Fitting a nanobody to a TetR family regulator

The surface this nanobody covers is a patch of helices and a short loop on a TetR family transcriptional regulator C-terminal domain-containing protein from the Pseudomonas syringae group. Alanine, leucine and histidine side chains line one helix, while the loop offers exposed backbone and an aspartate.

The target sequence: MPAVLEHRDKKIAGRLQGADQVASLQGFQSFLKQVMSFSIEDAAVSQALMIINTESLSVTHPAHRWFSERFAIVHGHLQAHLKLLVEAGEIRADIDARQISLEIAAMMDGMQIQWLRSPGDVQIEEGFARFLERLARDLAAR

The starting nanobody (VHH): QVQLQESGGGLVQAGGSLRLSCAASGNTSSSYYGGWYRQAPGKEREFVAAILGDFLRIYADSVKGRFTISRDNAKNTVYLQMNSLKPEDTAVYYCASGVGDYWGQGTQVTVSS

Predicted complex (target, then binder):
């Protein structure tokens, strides 16, 4: 079960590894847009991810530990990236990096669920880009 | 507690190359962050490059395309390959783990014009 999702995560990571990023607010937005774009290339895999993620909330589910560890890694990367942007002067120093990382992950997952339920009604890439624009305005250094 | 040791600094002519190494020891549980910062005389320490996990490389705009960060997990070592060096790159280079939680002692890089 998790092996298919782990393979997909490794493929996405490999594609991201081929494109170096800049420590800038625009670079961060570009990175997140790429992650979303790669995540939705296969709707069936996205759907499986969302289903198993939800089912594995039970501590007895065989994928419980895998998803817990996966989210810890995702949040760790997002928090580190945000803190680098603070150090680069791109975003405000008074941000809550942990809370923002939770919001980003939640928006990515929630938008995929909405898109999977109504593919004709949800413009997921455009909507996520607008979310990122609002987030960036809120985080911007003054 | 993590101990970080930089090496590979030195004097080099403009346009040249250097490779910095940052070896980590101590309690280095599965660290997924490695970073490089630099400080020129009279200036604040500034971000140069970081690698998050095995794949995400992030650079200061001033070094992108010239510097490459990488890691060898078997050796607990992070590298900074610095090409096309400029006099403006002259600084003490520090490695870091955990976004500034642990720092090395620094290695001097001097680029002569």
């Amino acid at each position: 079960m998790p092996a298919v999702l782990e393979h997909r995560d490794k493929k996405i990571a490999g594609r991201l590894q081929g494109a170096d990023q800049v420590a800038s607010l625009q670079g961060f937005q570009s990175f997140l847009k790429q992650v979303m774009s790669f995540s939705i290339e296969d709707a069936a895999v996205s759907q499986a991810l969302m289903i198993i993620n939800t089912e594995s909330l039970s501590v007895t589910h065989p994928a419980h530990r895998w998803f817990s560890e996966r989210f810890a890694i995702v949040h760790g990367h997002l928090q580190a990236h945000l803190k680098l942007l603070v150090e680069a002067g791109e975003i405000r120093a008074d941000i809550d990096a942990r809370q923002i990382s939770l919001e980003i992950a939640a928006m990515m997952d929630g938008m995929q669920i909405q898109w999977l339920r109504s593919p004709g009604d949800v413009q997921i890439e455009e909507g996520f880009a607008r979310f990122l624009e609002r987030l960036a305005r809120d985080l911007a250094a003054r | 507690q993590v101990q970080l040791q930089e090496s590979g600094g030195g004097l080099v002519q403009a346009g040249g190359s250097l490779r910095l190494s940052c070896a980590a020891s101590g309690n280095t549980s599965s660290s997924y962050y490695g970073g490089w910062y630099r400080q020129a005389p009279g200036k604040e320490r500034e971000f140069v490059a970081a690698i998050l996990g095995d794949f995400l490389r992030i650079y200061a705009d001033s070094v992108k395309g010239r510097f490459t960060i990488s890691r060898d997990n078997a050796k607990n070592t992070v590298y900074l390959q610095m090409n096309s060096l400029k006099p403006e790159d002259t600084a003490v280079y520090y490695c870091a783990s955990g976004v500034g939680d642990y720092w090395g002692q620094g290695t001097q890089v001097t680029v002569s014009s």

Residues are numbered sequentially along each chain, not by an antibody scheme. At the start, the binder's CDR2 reaches from the target's A13 and Q17, along the loop at D20 to A23, to the helix carrying H77, A80, H81 and L84. CDR1, CDR3 and the framework also meet that helix.

All structures and effects on binding here are computed predictions, not measurements. Each trial mutates the template, meaning the best design so far.

1. Y32V and L52I together give a predicted gain. In CDR1, the tyrosine lies against the target's G76 and H77, whereas valine only grazes H77. In CDR2, leucine rests on the target's A80, and isoleucine reaches H77 and H81 as well. The binder's I58 and V99 also pick up contacts with the target's L84 and E87, respectively. Isoleucine's branching may fit the helix better, though neither mutation is tested alone. Both enter the template.

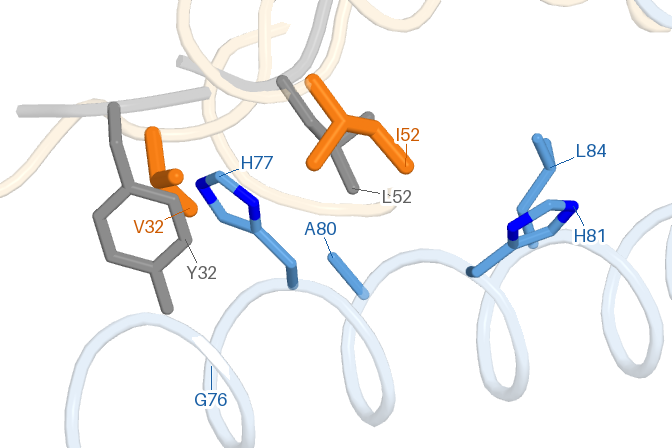
L52I and Y32V beside the target's G76, H77, A80, H81 and L84, with old side chains gray, new ones orange and target residues blue. Dashes in these pictures mark polar contacts in a single prediction; the text follows the consensus of the predictions, so the two can differ.

2. Pairing I52S with V99W brings a large predicted loss. In the template, I52 covers the target's H77, A80 and H81, and V99 in CDR3 meets its A80, K83 and E87. The variant cannot be placed reliably, so its contacts are unknown. Serine may leave a gap, or tryptophan may crowd the helix.

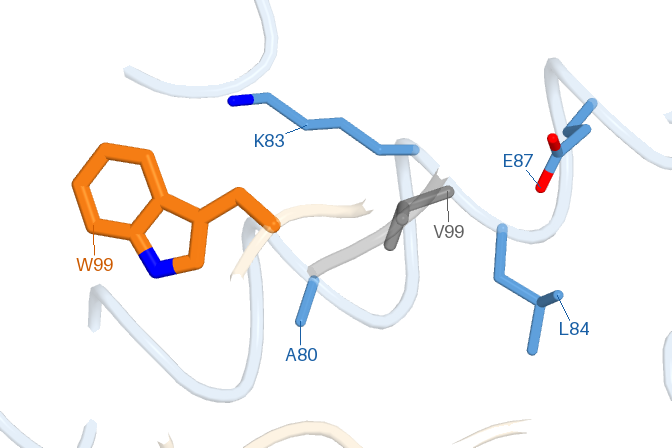
V99W overlaid on the template's pose, near the target's A80, K83, L84 and E87.

3. I52V with R57A, both in CDR2, produces a large predicted loss. The template's R57 forms a salt bridge with the target's D20 and a hydrogen bond to the backbone of its Q17. Alanine's side chain can do neither, and valine trims a carbon from position 52. With no dependable pose for the variant, either change could be responsible.

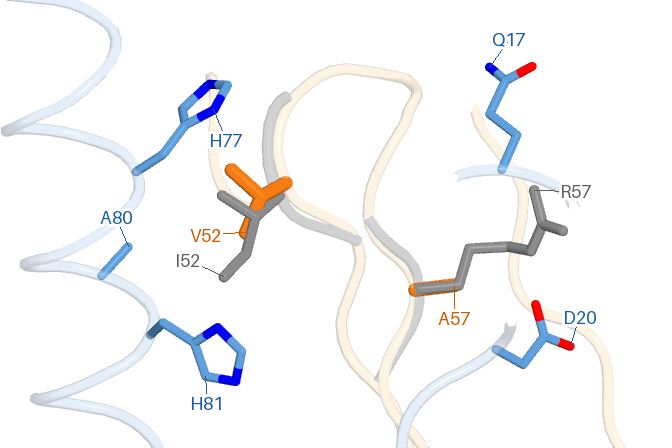
I52V and R57A overlaid on the template's pose, with the target's Q17, D20, H77, A80 and H81.

4. I52N alone causes a large predicted loss. Asparagine is close to isoleucine in size, but puts a polar amide where hydrocarbon meets the target's H77, A80 and H81. No convincing pose emerges. A likely reason is that burying an amide costs it its bonds to water without supplying good replacements.

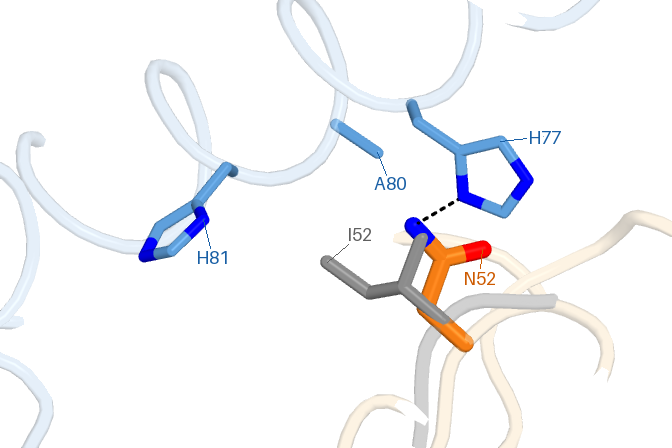
I52N next to the target's H77, A80 and H81.

5. The aromatic swaps Y33F, F55Y and Y59F yield a predicted gain. In CDR1, F33 settles against the target's L84, which the tyrosine only brushes. In CDR2, Y55 retains the contacts with the target's A13, L16, Q17, F31 and H77, and adds a hydrogen bond to H77. F59, like the tyrosine before it, leans on the target's D20 and pairs backbones with Q21 and A23. The binder's V32 also makes firmer contact with H77. The new hydrogen bond and closer packing are both plausible causes, and all three mutations carry forward.

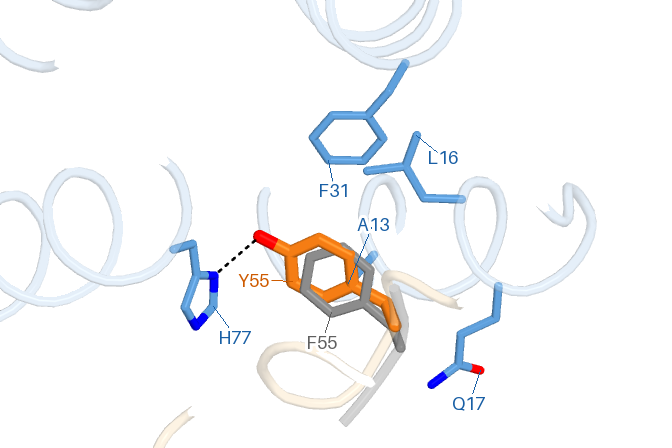
F55Y among the target's A13, L16, Q17, F31 and H77.

6. Y55D leads to a large predicted loss. The template's ring nestles among the target's A13, L16, Q17, F31 and H77, a substantially nonpolar setting. Aspartate is probably too short to fill it and too costly to bury, though the variant's position is too uncertain to show this.

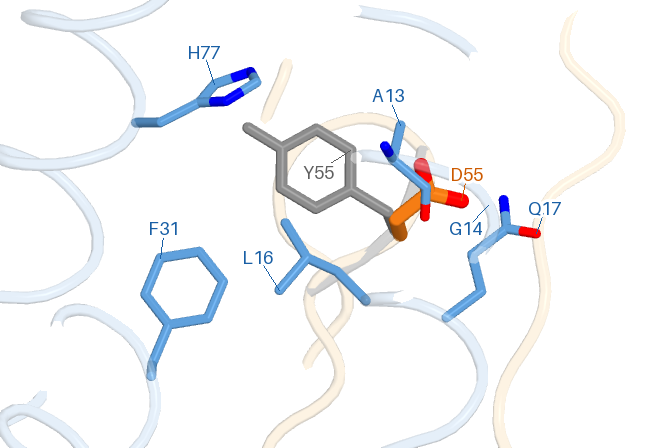
Y55D overlaid on the template's pose, with the target's A13, L16, Q17, F31 and H77.

7. For V32Q with F59P, the result is a large predicted loss. The template's V32 touches the target's H77, while the backbone of F59 hydrogen-bonds to the target's Q21 and A23. Proline lacks a backbone NH and could disrupt that pairing. There is no trustworthy pose to check, however, and the longer, polar glutamine may contribute.

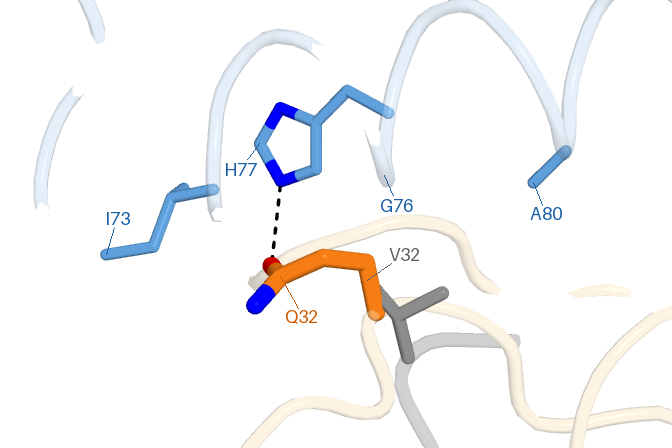
V32Q beside the target's I73, G76, H77 and A80.

8. I52L, D54Q and F59P, all in CDR2, add up to a large predicted loss. Leucine restores the starting residue, which covers less of the target helix. D54 bonds to the target's Q17 through its backbone, as glutamine could in principle. The variant's placement is unresolved, but proline at 59 is shared with trial 7, adding to the suspicion that it disturbs the backbone pairing.

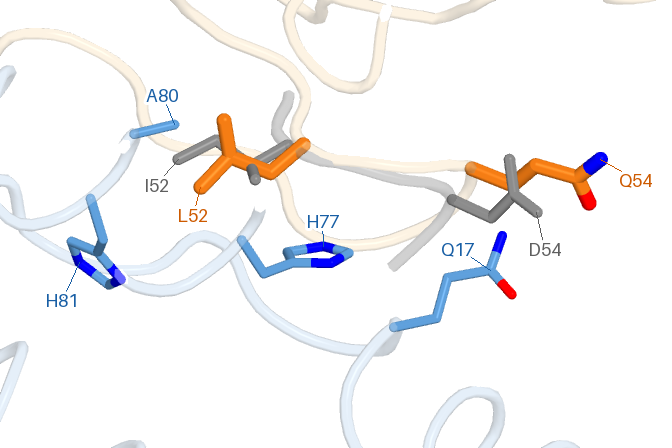
I52L and D54Q with the target's Q17, H77, A80 and H81.

9. A50V on its own gives a large predicted loss. This CDR2 alanine only skims the target's L84, and the variant has no reliable pose, so contacts do not explain the result. Perhaps a branched side chain displaces neighboring binder residues.

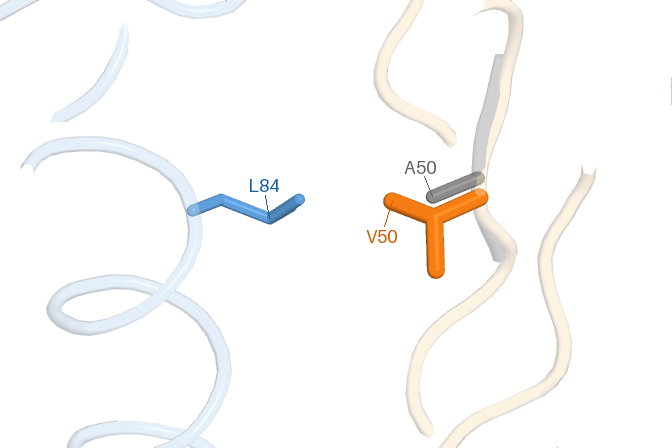
A50V near the target's L84.

10. Combining A50W, L56E and I58W in CDR2 results in a large predicted loss. In the template, L56 lies on the target's F31 and H81, and I58 on its Q21, A23, H81 and L84. The variant finds no well-defined position. Glutamate brings charge to a hydrophobic contact and the tryptophans add considerable bulk, so any of the three could be at fault.

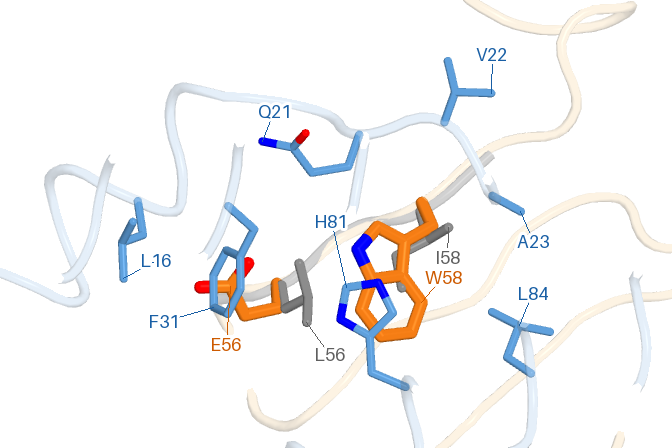
I58W and L56E overlaid on the template's pose, with target residues including Q21, A23, F31, H81 and L84.

11. V32Y and I58H come out as a large predicted loss. Tyrosine returns to the spot by the target's H77 where the starting design accommodates it. That makes I58H the likelier cause: a polar ring may fit poorly where isoleucine bridges the target's loop and helix. Neither mutation is isolated, and the new contacts are uncertain.

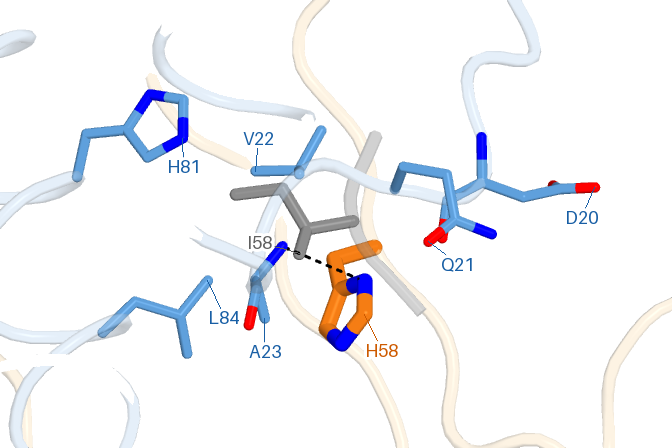
I58H amid the target's D20, Q21, V22, A23, H81 and L84.

12. V32G produces a predicted gain. Valine rests on the target's H77, while glycine makes no lasting target contact. Elsewhere, the binder's F33 now reaches the target's A80, and packing against the target's Q17 passes from Y55 to R57. Removing the side chain may give CDR1 the room or flexibility to seat F33 better. G32 joins the template.

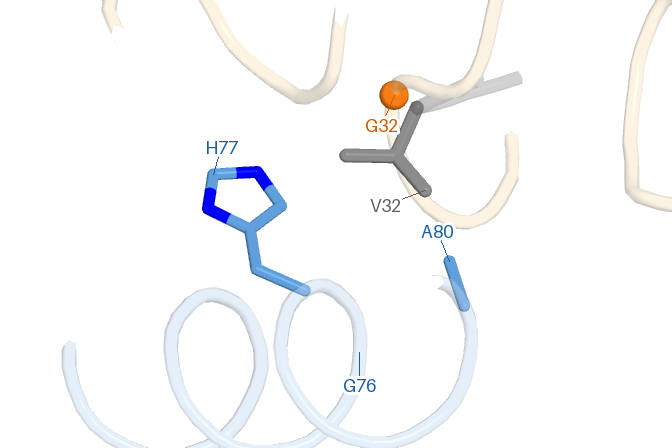
V32G alongside the target's G76, H77 and A80.

13. With I52T, the design takes a large predicted loss. Threonine branches like isoleucine but is smaller and carries a hydroxyl, and the variant cannot be positioned with confidence. Branching alone seems insufficient. As with asparagine, the target's H77, A80 and H81 appear to prefer a fuller hydrocarbon surface.

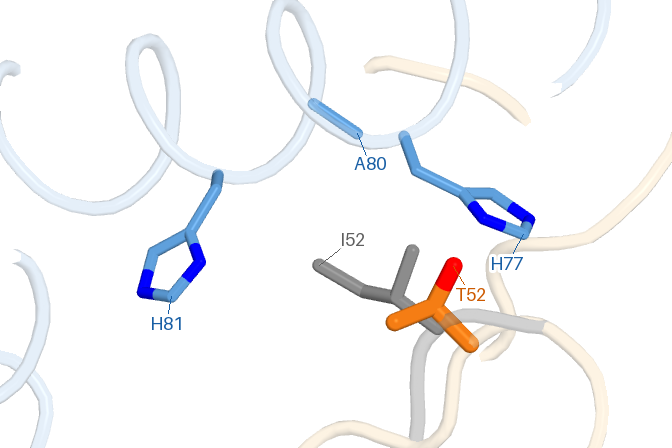
I52T facing the target's H77, A80 and H81.

14. F33K plus I52V brings a large predicted loss. Lysine keeps the phenylalanine's contact with the target's A80 but gives up L84. Valine holds the target's H77 and A80 but misses H81, and the binder's I58 slips off the target's Q21. Thinner hydrophobic coverage of the helix could explain the outcome, though each mutation's share is unknown.

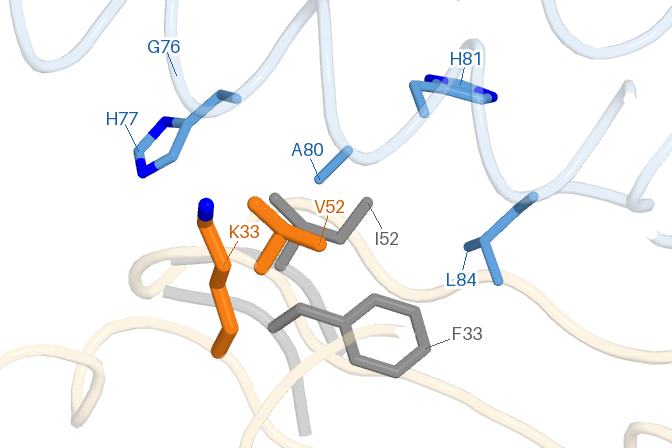
I52V and F33K with the target's G76, H77, A80, H81 and L84.

15. S31P in CDR1 and G53Y in CDR2 give a large predicted loss. Proline drops the serine's faint contacts with the target's G76, H77 and A80. Tyrosine presses on the target's I73 and H77, where glycine only grazes H77. Packing then shifts: the binder's Y55, R57 and K64 gain it at the target's Q17, D20 and Q21, while F33, I52 and Y55 lose it at A80, H81 and H77, respectively. The new ring may pry the binder from the helix, or proline may reshape CDR1.

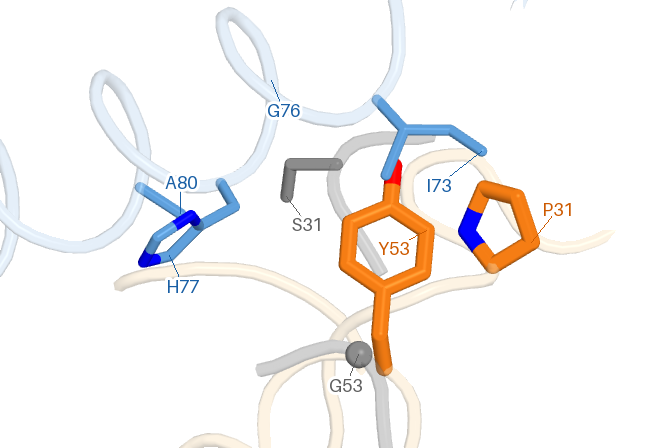
G53Y and S31P near the target's I73, G76, H77 and A80.

The best design is the template from trial 12. It carries Y32G, Y33F, L52I, F55Y and Y59F, and shows a large predicted gain over the start, with a confidently modelled interface.

Its sequence: QVQLQESGGGLVQAGGSLRLSCAASGNTSSSGFGGWYRQAPGKEREFVAAIIGDYLRIFADSVKGRFTISRDNAKNTVYLQMNSLKPEDTAVYYCASGVGDYWGQGTQVTVSS

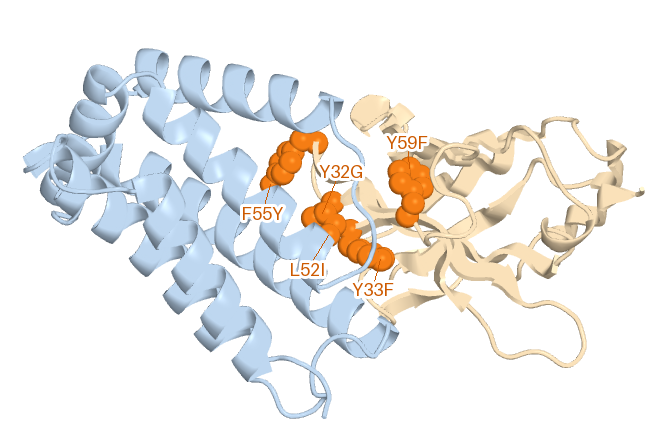
The final complex, with the target pale blue, the binder pale orange and side chains that differ from the start as orange spheres.

The predictions favor a binder whose CDR2 spans the target's helix and loop. Position 52 does best with isoleucine against the target's H77, A80 and H81. Position 55 suits an aromatic ring beside the target's L16 and F31, with tyrosine adding a hydrogen bond to H77. The binder's F33, F47, L56, I58 and V99 extend the hydrophobic contact, and its Y37 hydrogen-bonds to the target's E87. Along the loop, the favored design keeps R57 paired with the target's D20, and the backbone of F59 bonded to the target's Q21 and A23.

Small residues are preferred at binder positions 32 and 50, glycine and alanine respectively. The clearest things to avoid are polar side chains at 52, aspartate at 55 and extra bulk at 50. Proline at 59, charge at 33 or 56, removal of R57 and large rings at 53, 58 or 99 also look unfavorable, though they are tested only alongside other mutations.